The target is a glutaredoxin domain-containing protein from Cuscuta epithymum.

Target sequence: MAEMVNDLANEHPVVLFRKDEECCQCESIISLVQGNYGASLQIYNLDEQEEGDAMKEHLQSLGQLPAVYMGGNHLGSTEELLSMSITGTLKPTLLQVGAIFL

Starting binder: SARAIAQLREIHEDVVAFAKAGGGRLTKDERRNLLRRIRRVAEDAGVYERFRGDFDKIMRMIEAGDPKKIRDIQALLLSLMAQENLYLQQ

Every structure and outcome here is a computed prediction, untested by experiment.

Should we expect the binder swaps M61->F, D72->Y and S79->N to change binding?

Result: Yes, predicted binding is far worse, and no reliable complex emerges. On the binder's fourth helix, D72 originally hydrogen-bonds to target Q25 and touches C24, while S79 rests against target L82. M61, on the third helix, grazes target C24. Two new rings near that cysteine may crowd it.

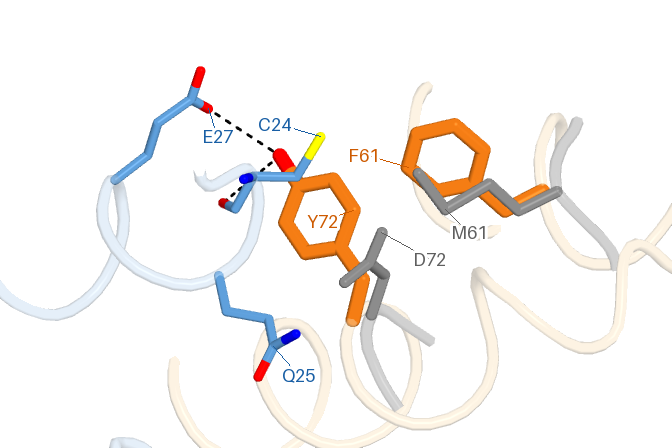
D72->Y and M61->F near target C24, Q25 and E27, with old side chains gray, new ones orange and target residues blue. Throughout, dashed lines are the polar contacts of just the one model drawn; some don't hold up in repeat predictions, and the text doesn't count them.

After M61->N, D72->N and A82->I, how well does the starting design bind?

Result: Probably far less well, with no dependable placement. Binder A82 lies just within reach of target L32, L82, S85 and I86, where isoleucine may not fit. Losing the charge of D72 could also matter.

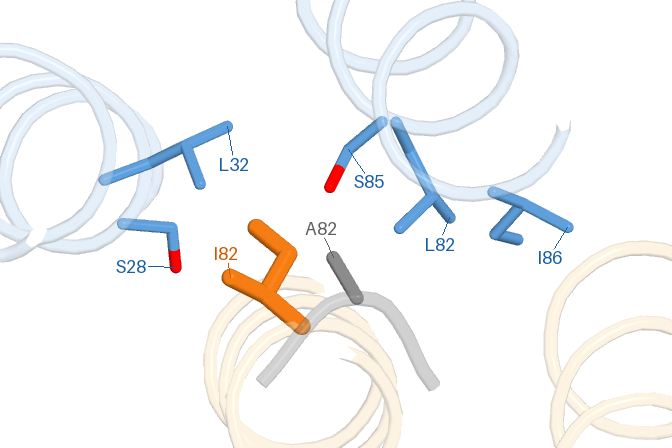
A82->I beside target S28, L32, L82, S85 and I86.

How would binding shift with R71->K and L86->R?

Result: It would likely weaken sharply, leaving the docking uncertain. Binder R71 hydrogen-bonds to target Q25, Q64, S77 and the L65 backbone, and forms a salt bridge with E79. Lysine keeps the charge but offers fewer bonding directions. The other swap puts a charge where binder L86 lies against target N36 and Y37.

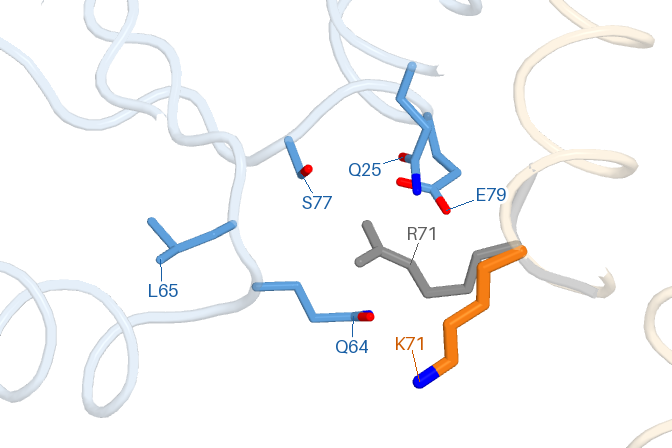
R71->K laid onto the earlier pose, with target Q25, Q64, L65, S77 and E79.

Would D72->F and L78->I leave binding intact?

Result: No, the modelled binding is far worse, and no clear arrangement appears. Phenylalanine cannot reproduce the hydrogen bond from D72 to target Q25. Binder L78 nestles against target E79, L82 and I86, and isoleucine, branching nearer the backbone, may fit there poorly.

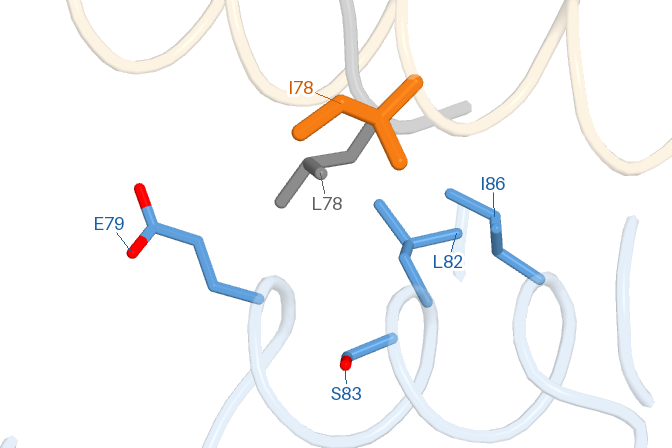
L78->I among target E79, L82, S83 and I86.

How well does the binder hold on after D72->E and M81->H?

Result: Probably far less well, with no trustworthy complex. Glutamate keeps the acid but lengthens its reach, perhaps overshooting target Q25. Histidine brings a polar ring where the flexible, oily M81 covers target I86.

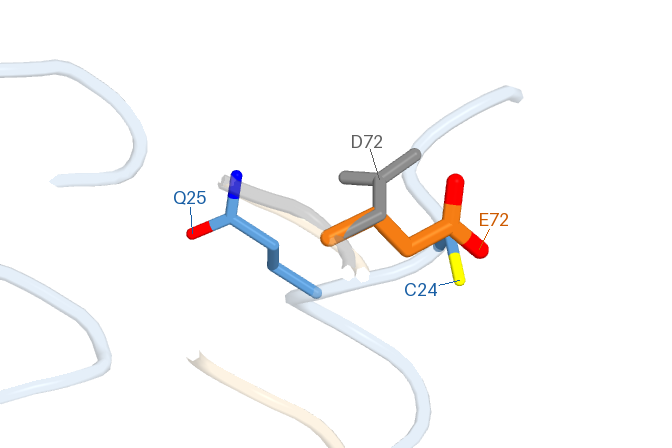
D72->E laid onto the earlier pose, with target C24 and Q25.

What happens to binding with R71->Q, A75->D and L78->I?

Result: It likely weakens greatly, and the binder finds no settled position. Glutamine cannot make a salt bridge with target E79, aspartate puts a charge where little A75 sits against target Q25, and the hydrophobic contact at binder position 78 is reshaped. Any of these could contribute.

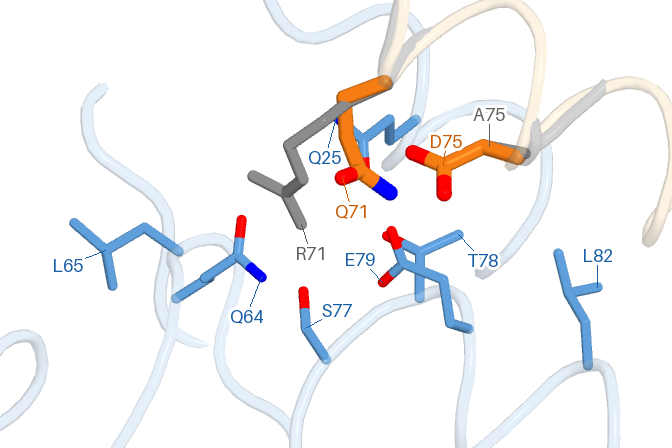
R71->Q and A75->D laid onto the earlier pose, with target residues including Q25, Q64 and E79.

Should we expect K57->R, L76->V and L78->E to alter binding?

Result: Yes, the prediction is far worse, without a credible docking. Arginine could preserve the salt bridge from binder K57 to target E27, and L76 only brushes target S28. The likeliest culprit is glutamate at 78, an acid facing the target's acidic E79 and hydrophobic L82 and I86. The starting design remains the best design so far.

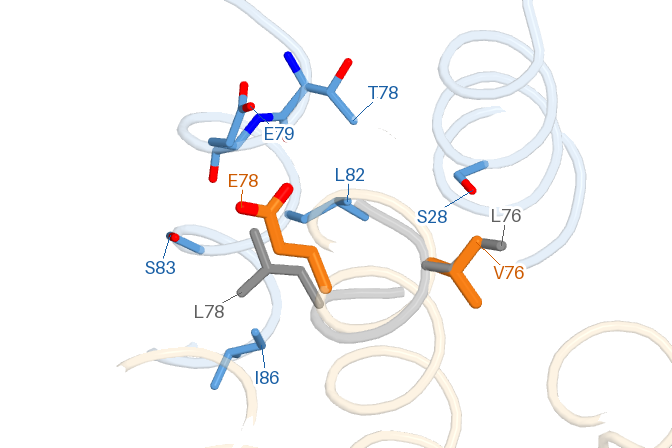
L78->E and L76->V laid onto the earlier pose, with target residues including S28, E79, L82 and I86.

After V15->F and R71->H, how well does it bind?

Result: Probably better than before, and both swaps carry forward. H71 hydrogen-bonds to target Q64 and E79, giving up the arginine's links to Q25, L65 and S77. Binder M61 and L76 now settle against target C24, and Q74 against target E79. The compact ring may allow closer seating. Position 15, on the first helix, has no lasting target contact either way, but could act through the fold, so neither swap earns sole credit.

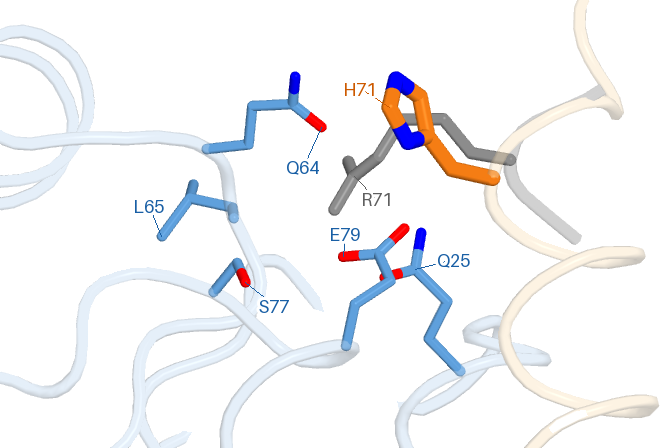
R71->H with target Q25, Q64, L65, S77 and E79.

How would binding shift if the best design so far took on N85->F?

Result: It would likely weaken, so the swap is dropped. Like the asparagine, the ring only skims target S85 and I86, while binder L78 loses its contact with target I86. The bulk seems to disturb nearby packing without adding any.

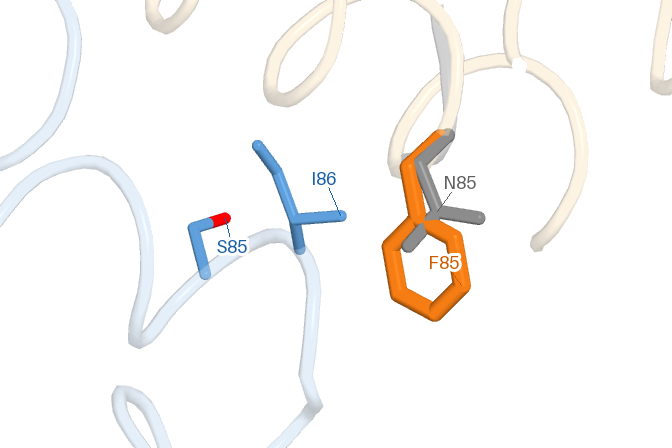
N85->F beside target S85 and I86.

Do H71->K, D72->E and L76->M leave binding as it is?

Result: No, it is predicted to be far worse. K71 makes a salt bridge with target E79 but loses Q64. E72 still touches target C24 but no longer hydrogen-bonds to Q25. Binder positions 76 and 61 both lose their packing against target C24. One charge pair apparently cannot make up for these losses.

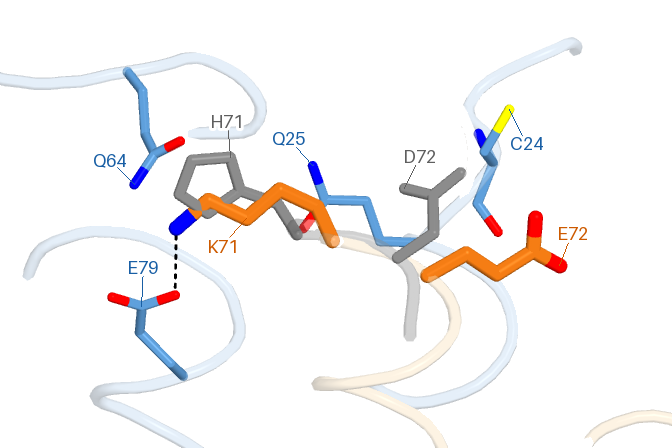
H71->K and D72->E with target C24, Q25, Q64 and E79.

How well does the binder do after K57->E alone?

Result: Probably far less well, with no convincing complex. K57, on the third helix, pairs with target E27. Reversing its charge sets acid against acid, so repulsion is a reasonable explanation.

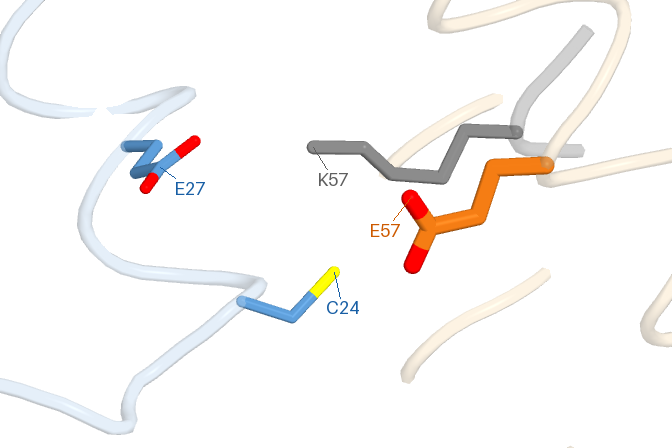
K57->E near target C24 and E27.

Which way would binding move with R9->F and D72->E?

Result: It would likely fall steeply, with the placement again uncertain. Binder R9, on the first helix, has no persistent target contact at this stage. Suspicion falls on the longer acid at 72, now shared by three poor variants, though it is never tried alone.

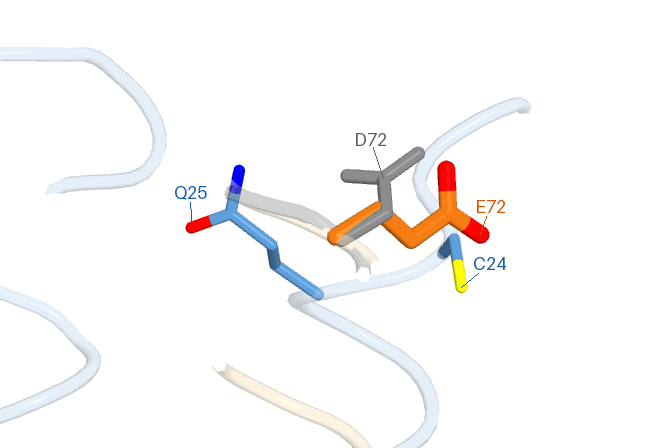
D72->E laid onto the earlier pose, with target C24 and Q25.

Should we expect S79->Y to change binding?

Result: Yes, for the better in the prediction, and the swap is kept. In the best design so far, the serine scarcely reaches target S28 and L82. Tyrosine lies against target S28, S31, L32 and L82 and hydrogen-bonds to S31, so a ring with a polar tip seems to suit this mixed surface. Binder Q83 also gains a hydrogen bond to target N36, although M61 and L76 lose their packing on target C24.

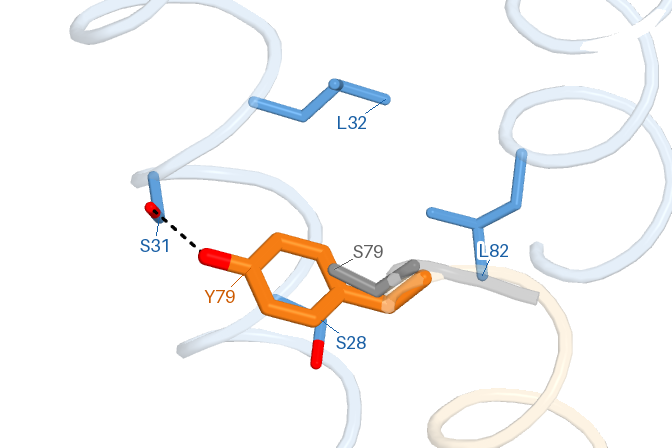
S79->Y among target S28, S31, L32 and L82.

After V16->L, how well does this design bind?

Result: Probably about as well as before, and V16 stays. Neither side chain at this first-helix position keeps contact with the target, which fits the lack of change.

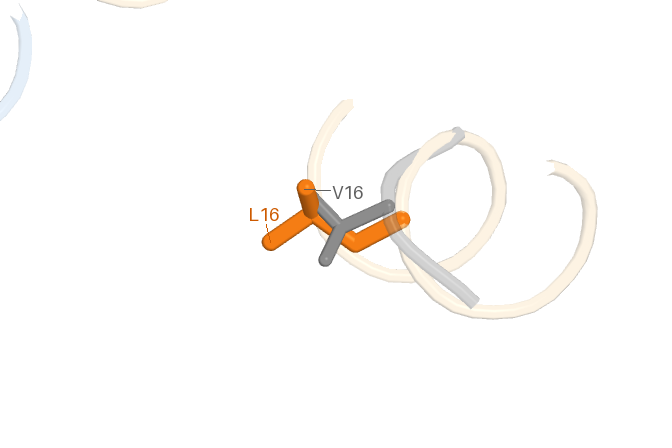
V16->L, with no target residue close enough to draw.

How would binding respond to N33->G, K57->R and N85->I?

Result: It would probably strengthen, and all three carry forward. R57 keeps the salt bridge with target E27 and adds contact with C24. I85 rests against target I86, a hydrophobic match that the larger phenylalanine did not achieve. Position 33, on the second helix, stays clear of the target. The individual contributions cannot be separated.

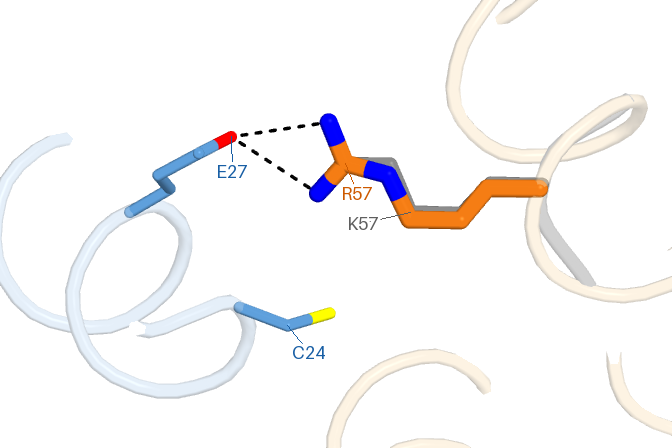
K57->R near target C24 and E27.

Would E84->I leave binding unchanged?

Result: No, computed binding improves, and the swap is kept. Neither residue at this fourth-helix position holds a target contact, so the effect appears indirect. The binder's first helix now joins in: R9 hydrogen-bonds to the backbone of target I86, and H12 touches and hydrogen-bonds to target S83. Meanwhile binder R57 loses its hold on target C24 and E27, and Q74 stops packing against target E79. The binder may have tilted.

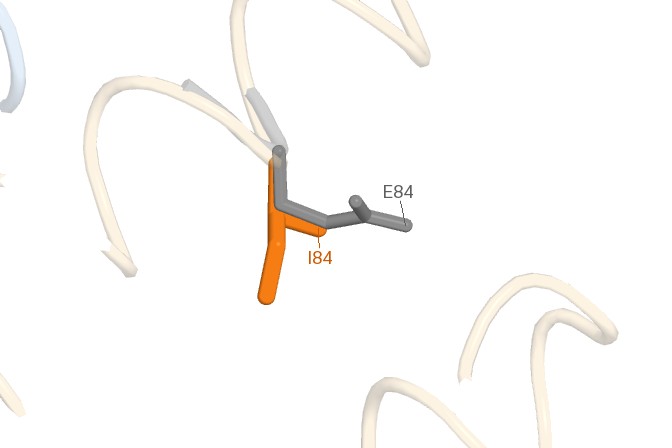
E84->I, with no target residue close enough to draw.

How well does it bind after R57->K?

Result: Probably about as well as before, and R57 stays. The arginine now only grazes target C24, and lysine makes no lasting contact. With the salt bridge already gone, either positive residue seems acceptable.

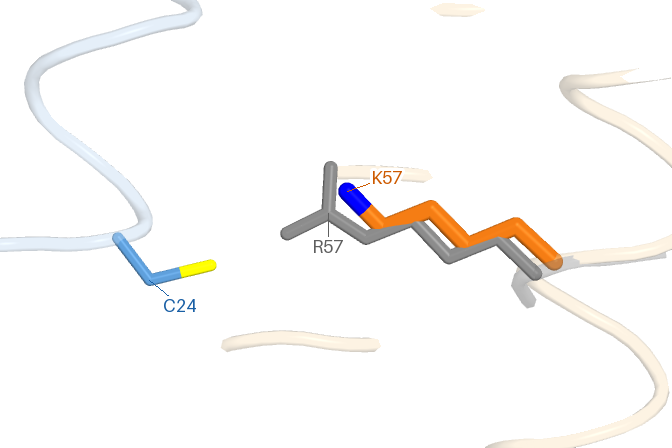
R57->K near target C24.

The best design overall carries V15->F, N33->G, K57->R, R71->H, S79->Y, E84->I and N85->I. It is predicted to bind far better than the start, with a confidently modelled interface.

Final binder: SARAIAQLREIHEDFVAFAKAGGGRLTKDERRGLLRRIRRVAEDAGVYERFRGDFDRIMRMIEAGDPKKIHDIQALLLYLMAQIILYLQQ

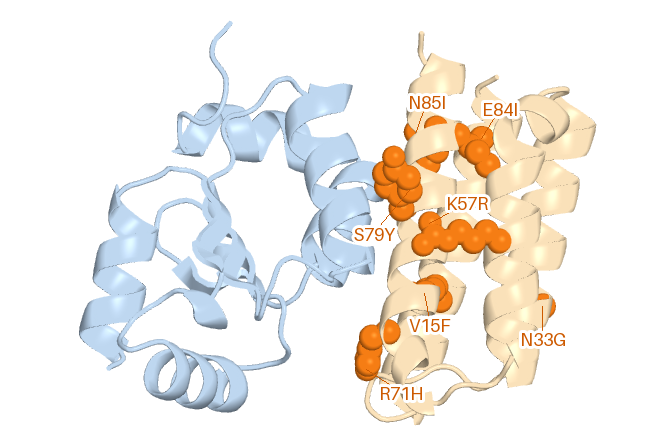
The final complex, with the target pale blue, the binder pale orange and the changed side chains as orange spheres.

So what does this target want? The predictions favor an interface carried by the binder's fourth helix. At one end, compact polar side chains make hydrogen bonds: H71 to target Q64 and E79, D72 to target Q25, and Q74 to target E79. Beside them, small A75 fits against target Q25 and L76 against target C24.

Farther along, the predictions favor hydrophobic L78, M81 and I85 around target I86, and L86 against target N36 and Y37. Tyrosine at binder position 79 covers target S28, S31 and L82, while Q83 hydrogen-bonds to target N36. Isoleucine at 84 appears to help indirectly, with binder R9 reaching target I86 and H12 reaching target S83.

The clearest things to avoid, judging by single swaps, are an acid at binder position 57 and phenylalanine at 85. Every round that replaces D72 or L78, or puts lysine or glutamine at 71, also fares far worse in the predictions, though always alongside other swaps.